# Recognizing a Mixed Surface on a DUF952 Protein

A surface that interleaves oily and charged side chains poses a double problem. A partner must cover the nonpolar groups closely while compensating any polar group that it strips of water. The site considered here, on a DUF952 domain-containing protein from a Bacillota bacterium, was of this kind, and its partner was a 73-residue minibinder.

Target sequence: MIYHITMPEIYEPMKEAGEYKIPTMEWEGFIHCLKRNQLLKVANGNYRDAKKIILLCIDETKVTSKVVEEDLYGMGETFVHVYGPINKEAVIRAVEWKPGKEGFTLPAGV

Starting binder: MKIERITREEMSDLMNSGDVEPSPSPDGKRRFFRGPAKDGLYYIYIPLSDDEYEQYEFDDKQEFIDAVHALKQ

The predicted pose of the binder on its target:
């Protein structure tokens, strides 16, 4: 299972599409995905001021685009990069994720 | 390219309206934020402190793309 964090306004238009594409794919050539143990760090860092985010739970074995775990920038930690769109069948759940008083905590069943 | 300063409160409003997204920099050292294209303009936001960001505005798509790539180096 790999994960992608996005905003509701970015996700909502893509619900009816057969695949998930994000703006960063145009500039980087991949969709940035996370391992489960990276979720809280990224949510509480990059998304600390968001009232609501969308967590996509993705079965990497169903992703038709190339999936690579790499440390592309040499920062001492690997991330999962999907080089192309994510087909809809690979998205197992889309979870509405809101922070509590102390920030984000993992949603039920994640 | 134009440079302005915005507050954390203004950044929060942009996040919650969907007018920015974080660039994936997991270590926090190269964290920045991007706006969607509006009126042919592009935006990058770079944190200066806990409460302040610099807003960079671009009127050229390739200049914006080059700036995004430079921030990831």
């Amino acid at each position: 299972m790999i994960y992608h964090i996005t905003m509701p306004e970015i996700y909502e238009p893509m619900k009816e599409a057969g695949e998930y594409k994000i703006p960063t794919m145009e500039w980087e050539g991949f969709i940035h995905c996370l391992k489960r143990n990276q979720l809280l760090k990224v949510a509480n860092g990059n998304y600390r001021d968001a009232k609501k985010i969308i967590l996509l739970c993705i079965d990497e074995t169903k992703v038709t685009s190339k999936v690579v775990e790499e440390d592309l920038y040499g920062m001492g930690e690997t991330f999962v990069h999907v080089y192309g769109p994510i087909n809809k069948e690979a998205v197992i759940r889309a979870v509405e994720w809101k922070p509590g008083k102390e920030g984000f905590t993992l949603p039920a069943g994640v | 390219m134009k440079i302005e300063r915005i507050t954390r409160e203004e950044m929060s409003d942009l996040m919650n309206s969907g007018d920015v997204e974080p660039s994936p920099s997991p270590d926090g050292k190269r964290r920045f934020f991007r706006g969607p294209a509006k009126d042919g303009l592009y935006y990058i936001y770079i944190p200066l402190s806990d409460d302040e960001y610099e807003q960079y505005e671009f009127d050229d798509k390739q200049e914006f793309i080059d700036a995004v790539h430079a921030l990831k180096q």

Every structure and every effect on binding below was computed rather than measured. Each candidate was made from the running best and compared with it. Mutated positions always belong to the binder.

## The first helix and the target's Met7–Tyr47 patch

The first candidate carried M15L. Met15, in the binder's first helix, lay against the target's Met7, Tyr47 and Ala50. The variant's predicted affinity rose above that of the start, and it became the running best. Leucine kept those partners and reached target Asp49 as well. Its branched, less flexible side chain may have filled the patch at a lower entropic cost.

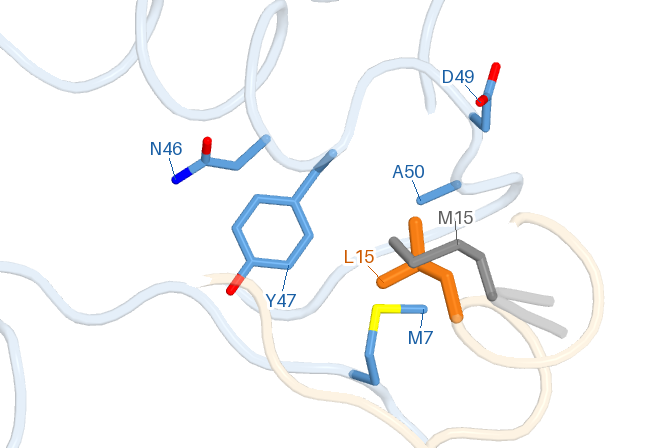
M15L beside target Met7, Tyr47, Asp49 and Ala50, with the old side chain gray, the new one orange and target residues blue. Here and below, any dashes link polar atoms that lie close in one sampled model; the text follows the consensus of the predictions, so the two can differ.

L15Y and E21R came next, replacing that leucine and a loop glutamate that touched target Ile10, Pro23 and Thr24 and hydrogen-bonded to the threonine. The computed consequence for complex formation was a large loss. No reliable arrangement of the complex emerged, so crowding by either larger side chain remained a conjecture.

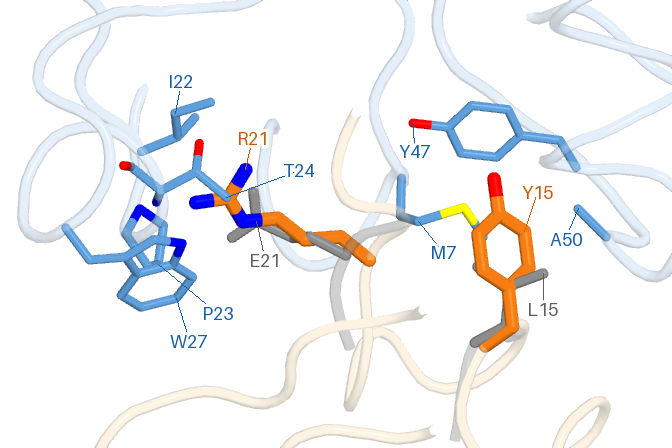
L15Y and E21R, laid onto the earlier design's pose, near target Met7, Pro23, Thr24 and Tyr47.

L15H was paired with K72D, which altered a second-helix lysine that formed a salt bridge with target Glu28 and leaned on target Tyr73. With both introduced, the design became a weaker binder in the model, and its placement was uncertain. Histidine would bring polarity to an oily patch, while aspartate would face a like charge.

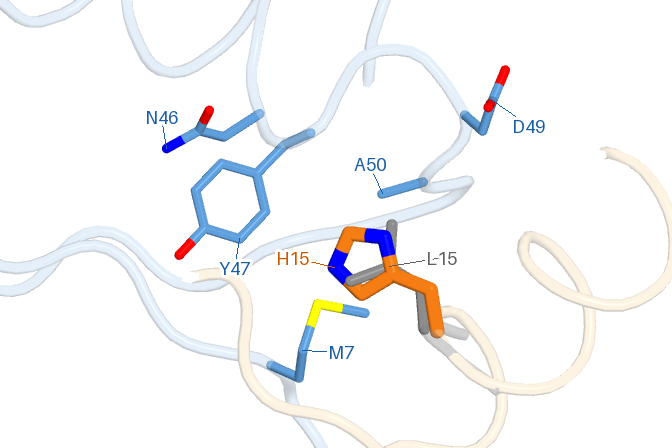
L15H among target Met7, Tyr47, Asp49 and Ala50.

Another candidate combined L15V, S23E, F32M and H69K. Besides the leucine, it replaced Ser23 and Phe32, which grazed target Glu28 and Asn46 respectively, and His69, which hydrogen-bonded to the backbone of target Trp27. Its predicted grip was looser than before. The shorter valine retained only target Ala50, and Lys69 found no steady partner. Glu23 gained a backbone hydrogen bond to target Asn46 but sat near the like charge of target Glu28, so several penalties were plausible.

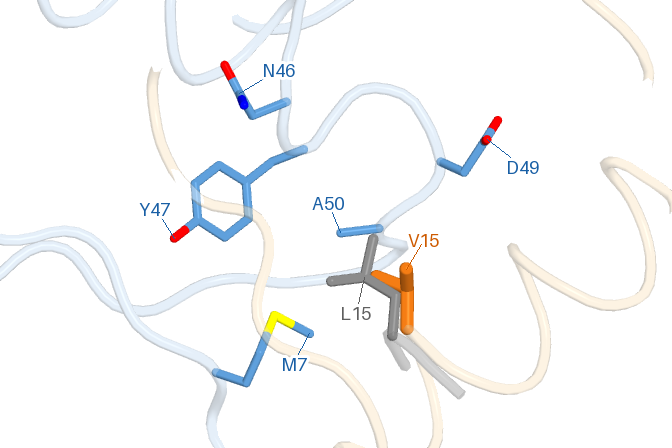
L15V with target Met7, Tyr47 and Ala50.

N16E, S17E, E21A and P24V were then made together. Asn16 hydrogen-bonded to the backbone of target Asp49 and Lys51, and Glu21 to target Thr24. Ser17 brushed target Glu9, and Pro24 brushed target His32, Asn46 and Met75. Predicted affinity sank far below the running best, with no dependable binding geometry. Glutamate cannot donate hydrogen bonds as an amide does, which made position 16 one suspect among several.

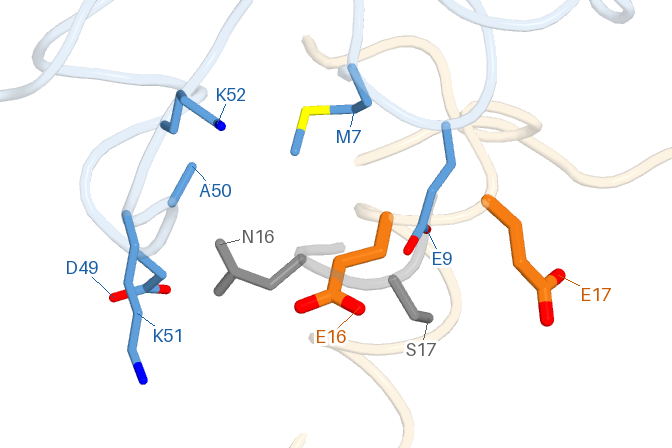
N16E and S17E near target Glu9, Asp49 and Lys51.

L15F and I65Y put aromatic rings in place of the leucine and of an isoleucine resting on target Trp27. For complex formation, the prediction was a heavy loss. The binder could not be placed with confidence, perhaps because one of the rings was too bulky for its position.

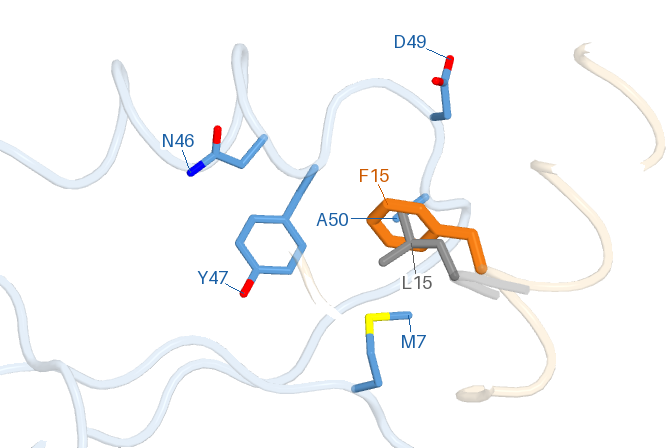
L15F facing target Met7, Tyr47 and Ala50.

## The loops and strands near target Trp27

I3T changed a strand residue with no steady target contact, while E21I replaced the glutamate beside target Ile10, Pro23 and Thr24. The design became a tighter binder by prediction, and both mutations were carried forward. Thr3 stayed clear of the target, whereas Ile21 gave up the hydrogen bond and lay against target Thr24 and Trp27. Exchanging a carboxylate for hydrocarbon near the indole ring was the likelier cause, although it was not tested alone.

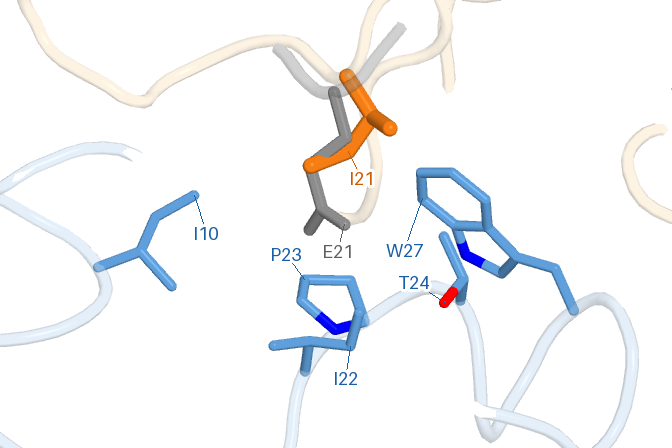
E21I beside target Ile10, Thr24 and Trp27.

R34A shortened a strand arginine that only skimmed target Trp27. The modelled grip loosened. Ala34 itself settled against the tryptophan, but the binder's neighboring Phe33 lost its contact with it. The mutation may therefore have shifted how the strand met the ring.

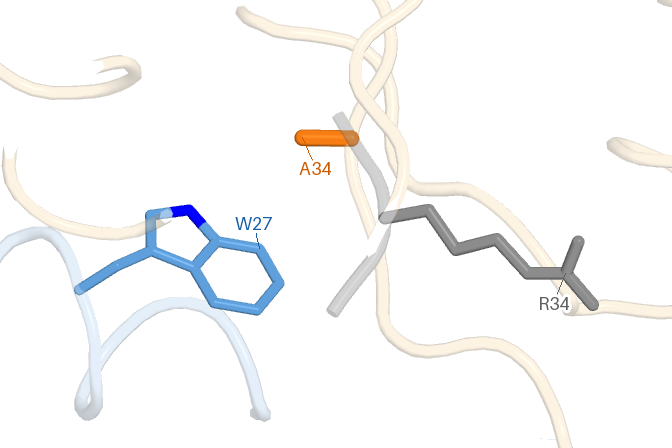
R34A next to target Trp27.

L15K and I21F altered two nonpolar contacts, the leucine on the target's Met7–Tyr47 patch and the isoleucine on target Thr24 and Trp27. Computed affinity fell far below the running best, and no convincing complex formed. Burying lysine's charge would be costly, though the larger ring at position 21 could also have contributed.

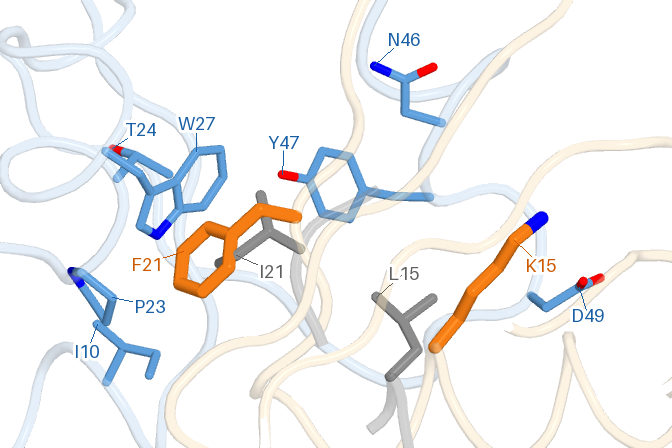
I21F and L15K near target Thr24, Trp27, Tyr47 and Asp49.

S12N, R30Y, G35Y and K72R followed. Ser12 hydrogen-bonded to the backbone of target Asp49, and Arg30 lay along target Gly45, Asn46 and Arg48. Gly35 grazed target Pro23 and Trp27, while Lys72 paired with target Glu28. The predicted effect on complex formation was a loss. Both tyrosines packed against the target, and Arg72 kept the salt bridge and added a hydrogen bond to target Tyr73. However, position 12 lost its hydrogen bond and Leu15 left target Tyr47, suggesting that the added contacts came at the first helix's expense.

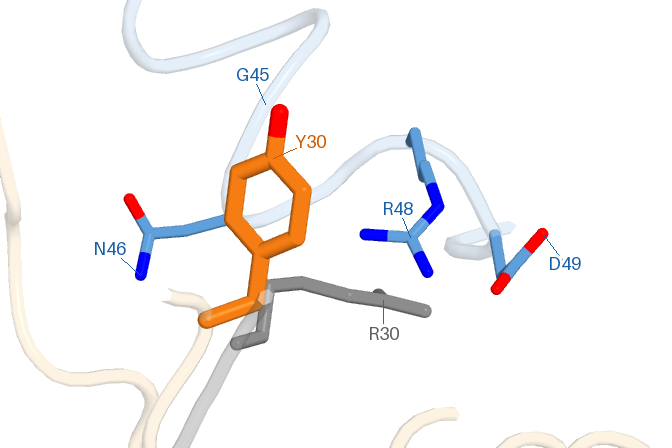
R30Y alongside target Gly45, Asn46 and Arg48.

L15M exchanged the leucine on target Met7, Tyr47, Asp49 and Ala50 for the original methionine. The design was predicted to become a weaker binder. Methionine again missed target Asp49, and this isolated reversal supported the idea that leucine's shape suited the patch better.

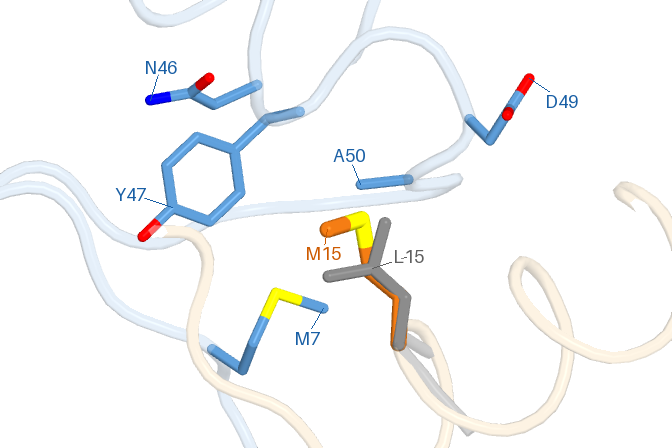
L15M among target Met7, Tyr47, Asp49 and Ala50.

The next candidate carried G18Q, I21D, P24L and I65Y. Gly18 lightly touched target Met7, Glu9 and Ile10, Pro24 grazed target Asn46, and both isoleucines rested on target Trp27. Its computed grip was much looser, and its position unresolved. Returning a charge to position 21 may have hurt, as may replacing glycine and proline, which often shape loops.

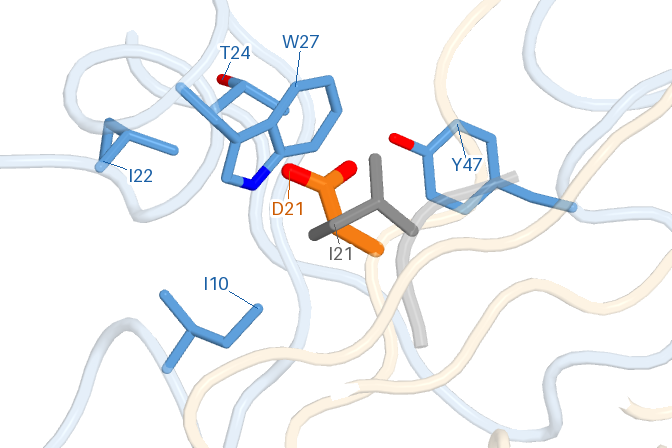
I21D near target Ile10, Thr24 and Trp27.

## The charged rim at target Glu9, Arg48 and Asp49

S12A, S17K and R31N replaced the serine bonded to target Asp49, the serine brushing target Glu9, and an arginine without a steady partner. Predicted affinity rose, and this candidate became the running best. Ala12 still touched target Asp49 without the hydrogen bond, Lys17 only grazed target Glu9, and Asn31 made no steady contact. Elsewhere, the binder's Ser23 gained a hydrogen bond to target Glu28, and its Pro24 met target Met75. A better charge distribution was possible, but no single mutation could be credited.

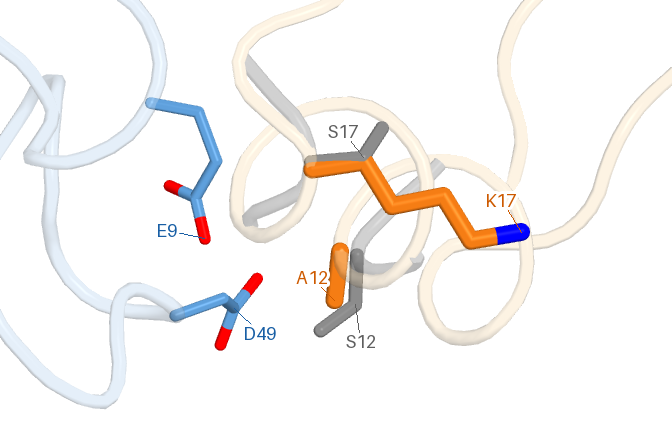
S12A and S17K beside target Asp49 and Glu9.

R8D, F32N and F64V were tested together. Arg8 formed a salt bridge with target Asp49 and lay against target Arg48, Phe32 skimmed target Asn46, and Phe64 rested on target Trp27. The model indicated a large loss in complex formation. Asp8 and Asn32 held no steady contacts, and although Val64 still reached the tryptophan, the binder's Ile21 no longer did. The broken salt bridge and thinner cover on the ring probably outweighed a new ion pair between binder Arg34 and target Glu28.

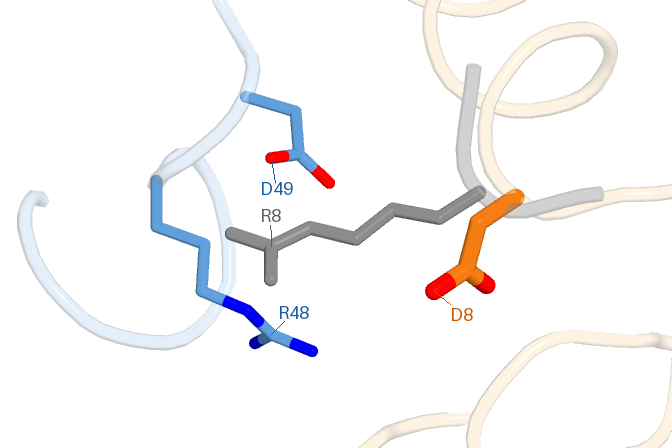
R8D opposite target Arg48 and Asp49.

R30Y was then examined alone. In the running best, Arg30 hydrogen-bonded to the backbone of target Gly45 and lay against target Arg48 despite their like charges. The mutation made for a weaker binder in the prediction. Tyrosine touched target Gly45 and Asn46 but lacked the hydrogen bond, and binder Ser23 lost its bond to target Glu28. Those bonds seemed to be worth more than relief from repulsion.

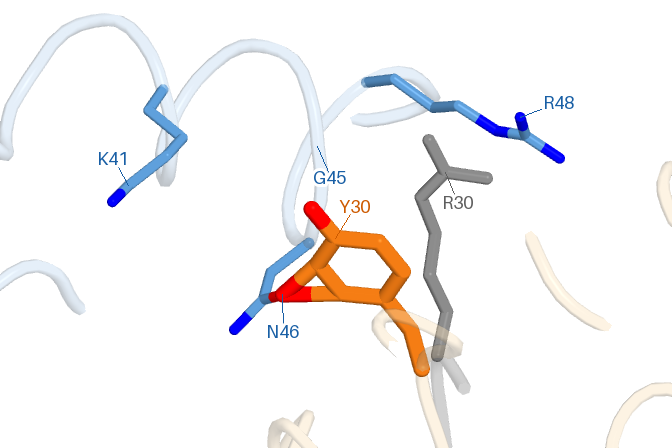
R30Y near target Gly45, Asn46 and Arg48.

## Around target Trp27 and the flanking loops

R34V and I65V replaced the arginine skimming target Trp27 and the isoleucine resting on it. The expected grip was looser than before. Both valines touched the ring, but binder Arg30 no longer packed against target Gly45, and binder Ser23 lost its bond to target Glu28. As with R34A, a new contact at position 34 may have come with a poorer fit elsewhere.

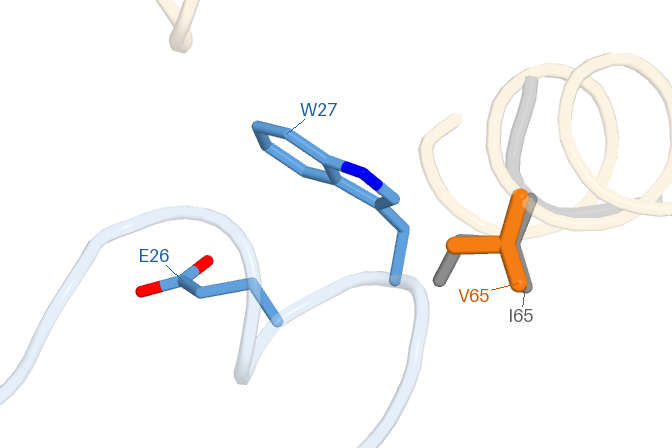
I65V beside target Glu26 and Trp27.

G18R gave a long side chain to the loop glycine that lightly touched target Met7, Glu9 and Ile10. Modelled affinity dropped far below the running best. Arg18 merely brushed target Glu9, while binder Arg8 lost packing against target Arg48 and Asp49, and Leu15 left target Tyr47. Glycine's small size or backbone freedom probably helped seat the first helix.

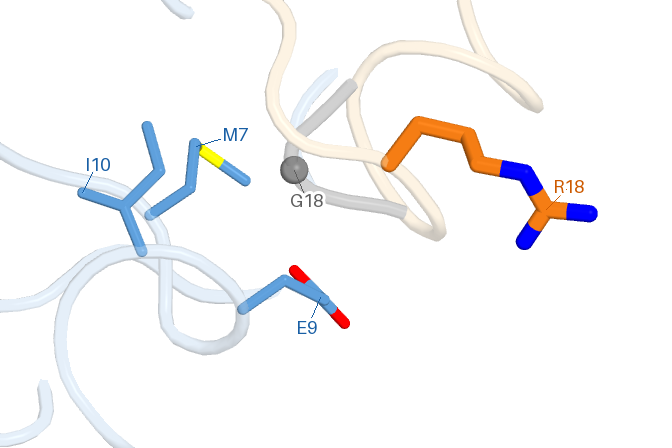
G18R near target Met7, Glu9 and Ile10.

F33G and Y53R changed a phenylalanine lying on target Trp27 and a tyrosine grazing target Arg48. The computed result for complex formation was a loss. Gly33 made no steady contact, and Arg53 brought a like charge close to target Arg48. Lost aromatic packing, added repulsion or both could have been responsible.

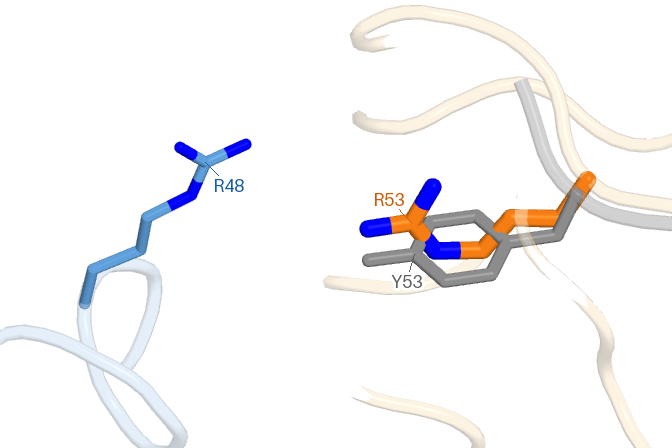
Y53R near target Arg48.

D19L, V20A, K38D and V68Y altered three loop residues without steady target contacts and a second-helix valine that brushed target Glu28. The design became a tighter binder by prediction, and all four were kept. The loop positions stayed out of contact, whereas Tyr68 lay against target Trp27 and Glu28 and hydrogen-bonded to the glutamate. Binder Gly35 also gained a backbone hydrogen bond to target Trp27. Tyrosine's ring and hydroxyl plausibly suited this mixed surface, though its share was not isolated.

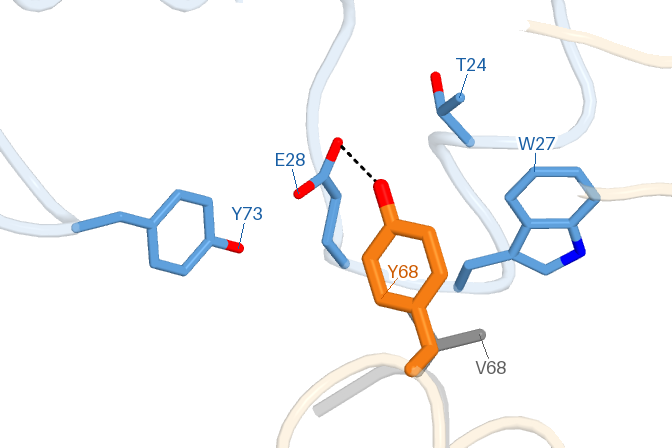
V68Y among target Thr24, Trp27, Glu28 and Tyr73.

## What the surface favored

That candidate was the best overall. It carried I3T, S12A, M15L, S17K, D19L, V20A, E21I, R31N, K38D and V68Y, and was predicted to bind far better than the start, through a confidently modelled interface.

Final binder: MKTERITREEMADLLNKGLAIPSPSPDGKRNFFRGPADDGLYYIYIPLSDDEYEQYEFDDKQEFIDAYHALKQ

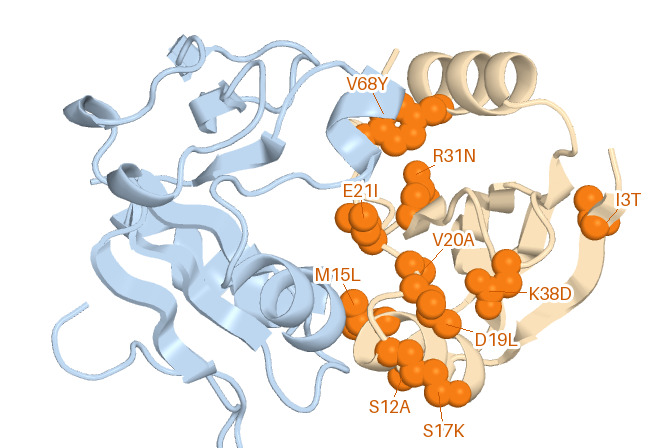
The final complex, with the target pale blue, the binder pale orange and side chains that differ from the start as orange spheres.

The predictions favored two nonpolar anchors. The target's Met7, Tyr47 and Ala50 were best met by leucine at binder position 15. Target Trp27 was covered by the binder's aromatic Phe33, Phe64 and Tyr68, with the aliphatic Ile21 nearby, finally resting on target Ile22 and Pro23.

Around these anchors, the favored design kept hydrogen-bond donors facing the target's backbone: Asn16 to target Asp49 and Lys51, Arg30 to target Gly45, and His69 to target Trp27. Binder Arg8, Asp50 and Lys61 formed salt bridges with target Asp49, Arg48 and Glu26 respectively.

The clearest changes to avoid, each tested alone, were methionine at binder position 15, arginine in place of Gly18, tyrosine at 30 and alanine at 34. On the weaker evidence of combined mutations, the predictions also disfavored aromatic, charged or shorter residues at 15, charge at 21, reversed charge at 8 or 72, and removal of the rings covering target Trp27.